User: What is the target, and where does the nanobody sit on it?

Target sequence: MVTWPALIKHDGEDELIYIESQTQWQNDEEMLLYIFTERDVLIDASGKVFSLSVLQQNINAEQHLAIASVDNILELVRAHAAISQQCCIEKIFCQTTAQAIELVKELAD

Starting nanobody (VHH): QLQLQESGPGLVKPSETLSLTCTVSGGSVSSRGSYWGWIRQPPGKGLEWIGHIDYSGTTKYNPSLENRVTISVDTSKNQFSLKLSSVTAADTAVYYCARAIPYSPRSRDGPVRGQGTLVTVSS

Model: The target is a DUF1828 domain-containing protein from Colwelliaceae. The site centres on its hydrophobic stretch L32, L33, Y34, I35 and F36, where a helix runs into a loop, with polar neighbours including H10, E13, E29, E30 and Q57. All structures and outcomes here are predicted rather than measured. Numbering is sequential along each chain, not by an antibody scheme.

User: What does the binder substitution Y35L do?

Model: Y35L is predicted to be deleterious. Binder Y35, in CDR1, rests against target I35, and with leucine the complex cannot be modelled reliably. The aromatic ring may help seat the binder. The starting sequence remains the working design.

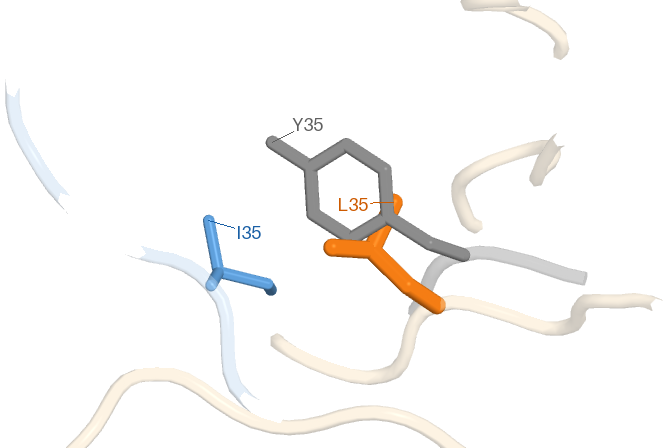
Y35L beside target I35, with the old side chain gray, the new one orange and target residues blue. Dashes in these pictures mark polar contacts in a single prediction; only those that persist from model to model count as bonds in the text.

User: What about A100M in CDR3?

Model: A100M outperforms the start in silico and becomes the working design. Alanine touches target L33 and I35, whereas methionine touches L33 alone. Nearby contacts shift, with binder H52 now reaching target I35 and binder W49 reaching target Q56. The longer nonpolar chain may fill the interface better.

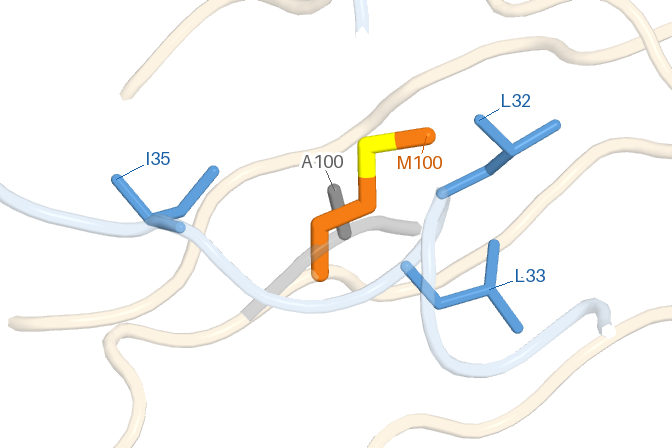
A100M with target L32, L33 and I35.

User: And H52Q in CDR2?

Model: H52Q is predicted to be neutral and is not kept. Histidine lies against target I35 while glutamine only grazes it, so that contact seems dispensable.

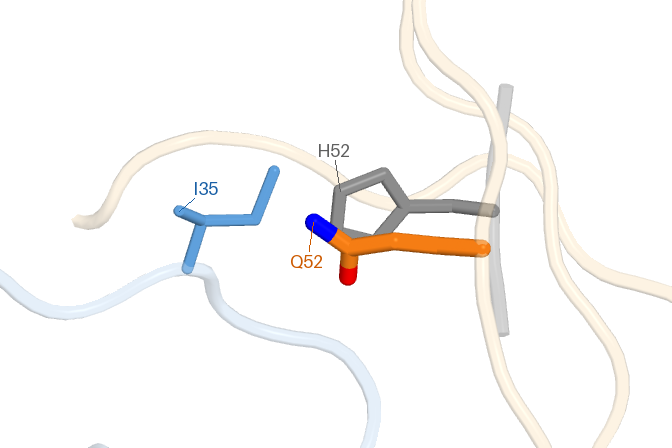
H52Q with target I35.

User: How does K60R fare?

Model: K60R is predicted to be harmless, but is not adopted. Either positive side chain at this CDR2 position only skims target Q57, which may be why little changes.

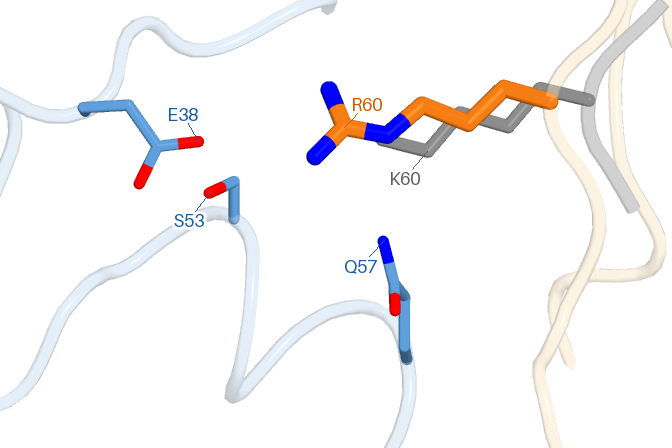
K60R with target E38, S53 and Q57.

User: What if I101V, Y103E and D109E come together in CDR3?

Model: This candidate underperforms the working design in silico. Binder V101 and E103 preserve the backbone hydrogen bonds to target I35, and position 109 has no lasting contact either way. However, framework L47 loses its backbone bond to target Q26. Glutamate may suit the target's aromatic Y34 and F36 poorly, though no substitution is isolated.

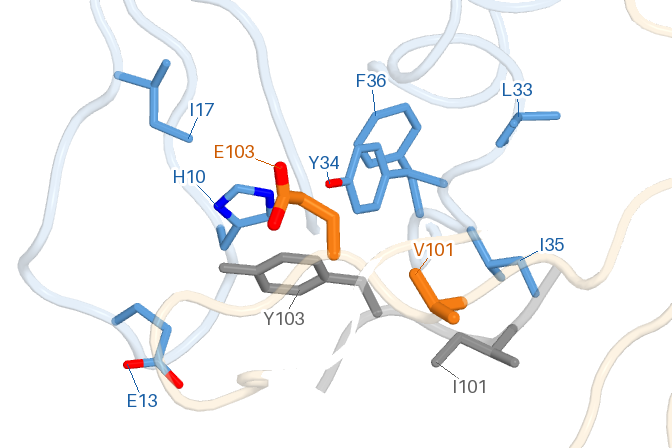
Y103E and I101V with target H10, L33, Y34, I35 and F36.

User: And M100W, I101R and D109P?

Model: The combination is predicted to be severely damaging. Binder M100 and I101 ordinarily engage target L33 through I35, but this candidate has no dependable placement. Bulk, charge or a proline-constrained loop could each contribute.

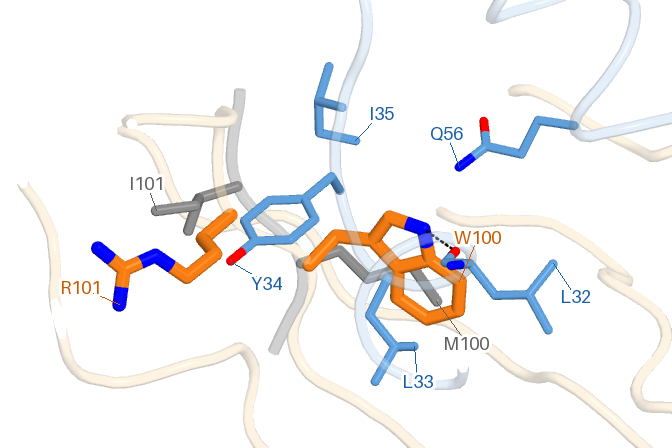
M100W and I101R with target L32, L33, Y34, I35 and Q56.

User: What about M100K, I101R and S107H?

Model: Together they are predicted to be harmful. Binder K100 touches target L33 and I35, while R101 keeps the backbone bond to target I35 but loses isoleucine's contact with Y34. Position 107 stays uninvolved. Positive charges plausibly fit this hydrophobic patch badly.

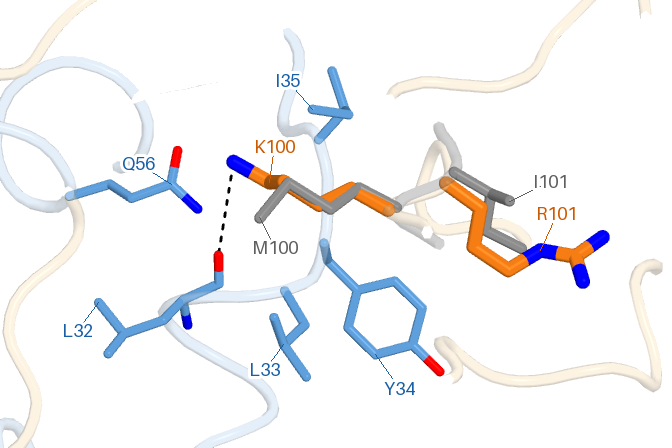
M100K and I101R with target L32, L33, Y34, I35 and Q56.

User: What does Y103K do alone?

Model: Y103K underperforms in silico. Like tyrosine, lysine meets target H10, Y34 and F36 and bonds to the I35 backbone, although some framework contacts shift. A flat ring probably fits among those target rings better than a flexible, charged chain.

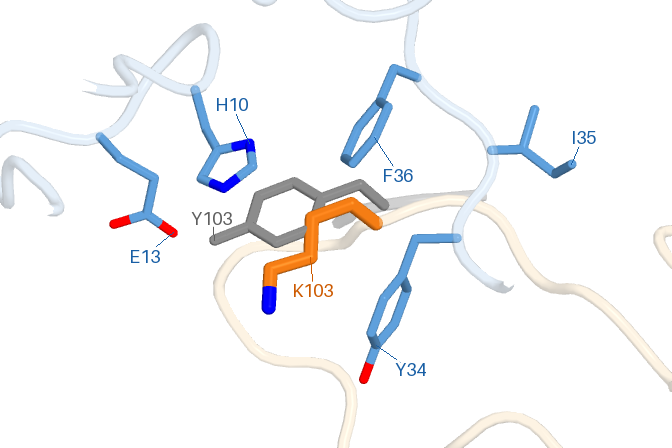
Y103K with target H10, E13, Y34, I35 and F36.

User: And S56G with I101V and Y103E?

Model: This candidate is predicted to be deleterious. Position 56 in CDR2 has no stable target contact before or after, the CDR3 backbone bonds persist, and binder E103 even adds a hydrogen bond to target H10. Losing the aromatic ring is a plausible cause, consistent with Y103K.

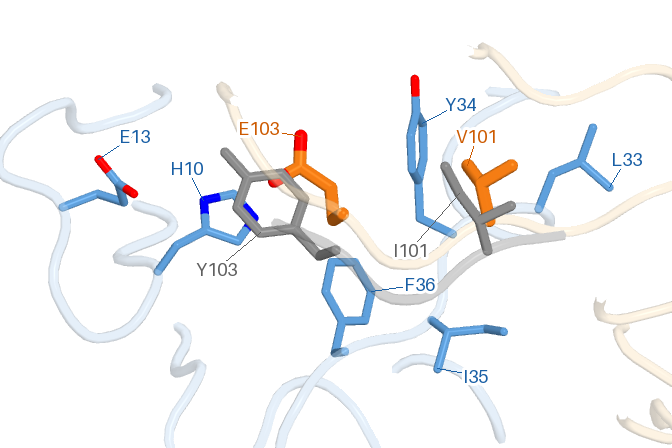
Y103E and I101V with target H10, L33, Y34, I35 and F36.

User: How about P111W in CDR3?

Model: P111W is predicted to be beneficial and joins A100M in the working design. Proline touches target L33 and Y34, and tryptophan extends that footprint to E29 and E30. Its broad ring likely covers more of the helix surface.

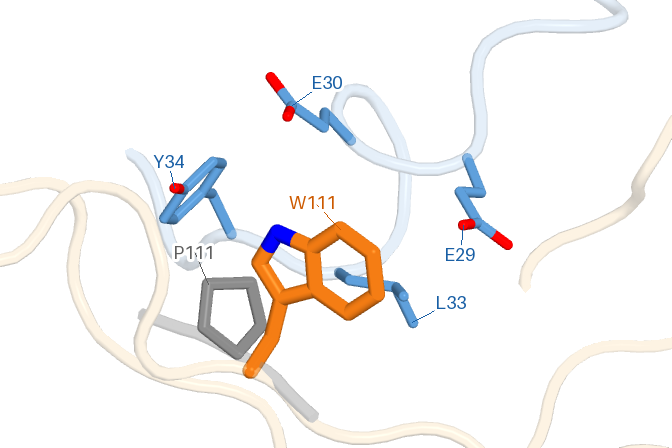
P111W with target E29, E30, L33 and Y34.

User: What does I101R do by itself?

Model: I101R is predicted to be strongly deleterious. Isoleucine lies against target Y34 and forms backbone bonds with L33 and I35, whereas arginine yields no credible complex. A long, charged side chain seems ill suited here.

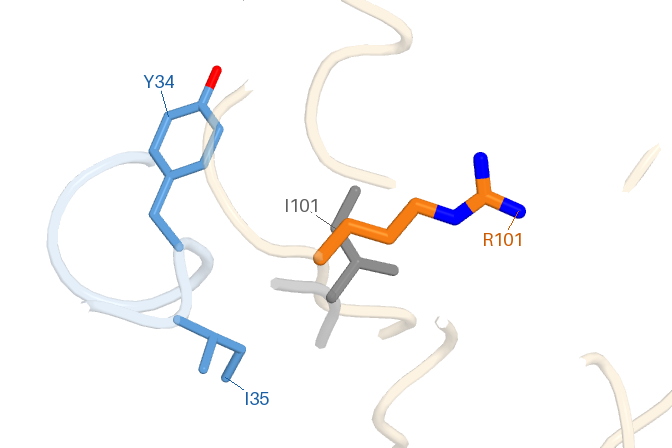
I101R with target Y34 and I35.

User: And W111T?

Model: W111T underperforms in silico, so tryptophan stays. Threonine retains target L33 and Y34 but gives up E29 and E30, supporting the idea that reach matters.

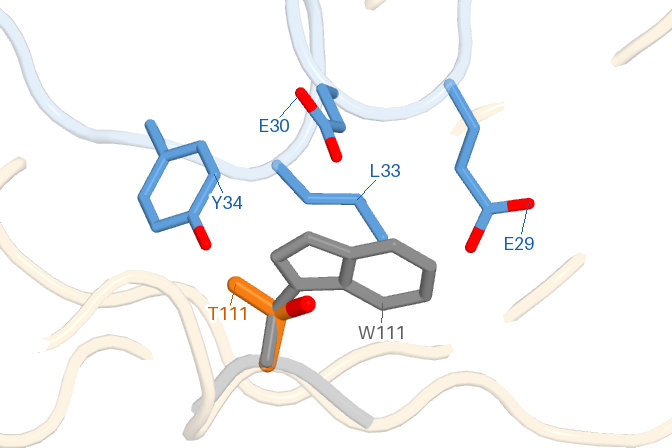
W111T with target E29, E30, L33 and Y34.

User: What about R108L in CDR3?

Model: R108L is predicted to be damaging. Arginine forms a salt bridge with target E15 and a backbone hydrogen bond to Y34, while leucine makes no lasting contact. Losing those polar links probably explains the decline.

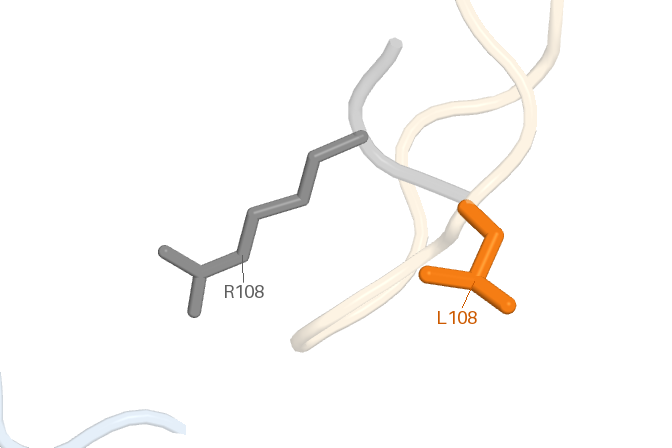
R108L, with the old binder laid onto the new pose and no target residue close enough to draw.

User: And H52R, I101S and P102W together?

Model: This candidate underperforms by a wide margin in silico. In the working design, binder H52, I101 and, more loosely, P102 gather around target I35. The replacements leave no trustworthy arrangement, so contacts cannot show which is responsible.

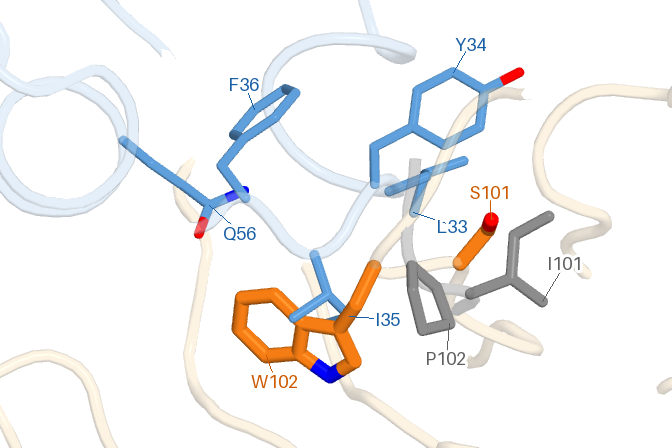
P102W and I101S laid onto the earlier design's pose, with target L33, Y34, I35, F36 and Q56.

User: How does D109Y fare?

Model: D109Y is predicted to be tolerated, but is not carried forward. Aspartate only brushes target Y34, whereas the tyrosine residue makes a backbone bond to it and leans on target E30. The contacts do not explain the lack of gain.

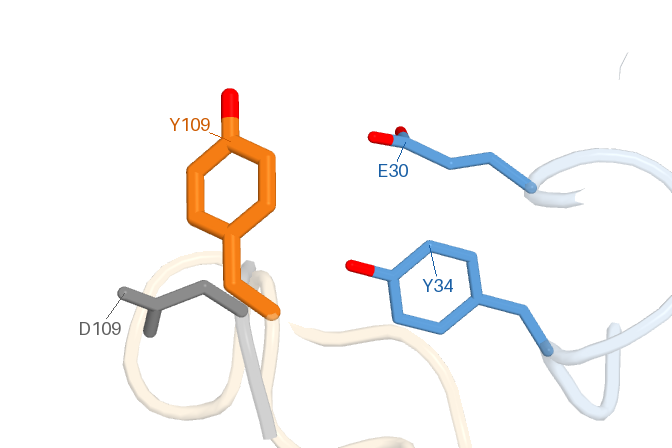
D109Y with target E30 and Y34.

User: What about H52M, I101V and P105M?

Model: The set is predicted to be advantageous, and all three enter the working design. Binder M52 keeps histidine's contact with target I35, and V101 holds the backbone bonds while losing target Y34. M105 gives up proline's contact with target E13, as binder R106 gains a salt bridge to E13 and settles against Y34. A rearranged loop or a more hydrophobic partner for I35 could account for the gain.

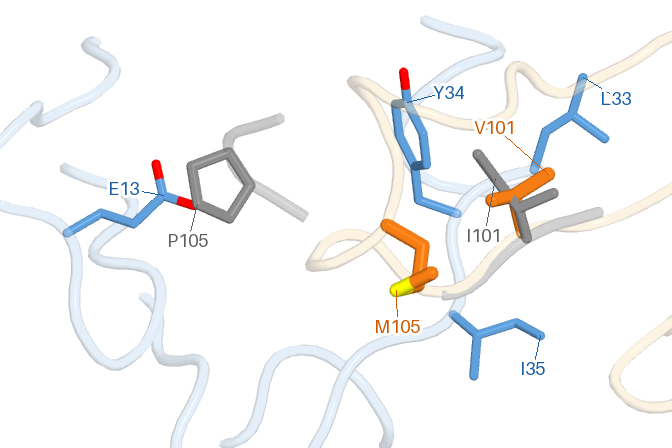
I101V and P105M with target E13, L33, Y34 and I35.

User: And the reversal, V101I?

Model: V101I is predicted to be neutral, so valine stays. Either residue makes the backbone bonds to target L33 and I35. This suggests the preceding gain comes from H52M, P105M or both.

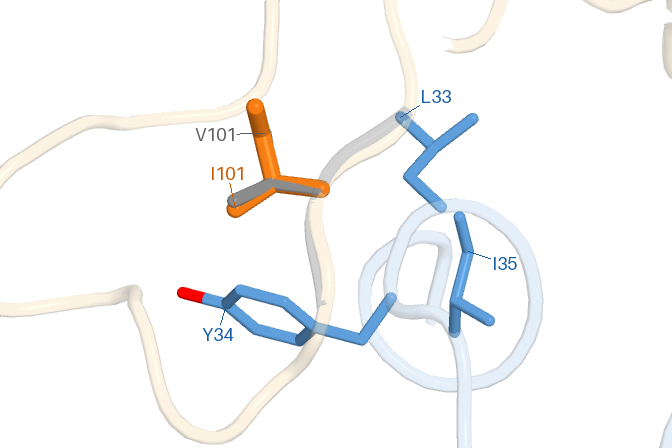
V101I with target L33, Y34 and I35.

User: Which design is best overall?

Model: The one carrying H52M, A100M, I101V, P105M and P111W far outperforms the start in silico, with a confidently predicted interface.

Final sequence: QLQLQESGPGLVKPSETLSLTCTVSGGSVSSRGSYWGWIRQPPGKGLEWIGMIDYSGTTKYNPSLENRVTISVDTSKNQFSLKLSSVTAADTAVYYCARMVPYSMRSRDGWVRGQGTLVTVSS

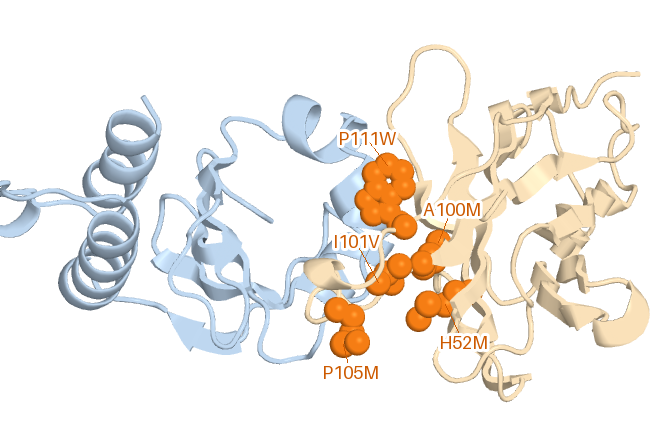
The whole final complex, target pale blue and binder pale orange, with side chains that differ from the start as orange spheres.

User: What does this target want from a binder?

Model: The predictions favor a CDR3 whose backbone pairs with target L33 and I35 through positions 101 and 103, surrounded by nonpolar side chains. On the binder, that means methionine at 100, valine or isoleucine at 101, tyrosine at 103 among the target's rings, and a broad tryptophan at 111 reaching the helix. Binder Y35 and the more tolerant position 52 cover target I35, while framework I39, L47 and W49 meet target L32.

They also favor positive charge at the acidic rim, where binder R106 and R113 pair with target E13 and E29, and keeping binder R108. They disfavor charge at 101 or 103, leucine at 35 and a small residue at 111. Lysine and tryptophan at 100 are suspect too, though they appear only alongside other substitutions.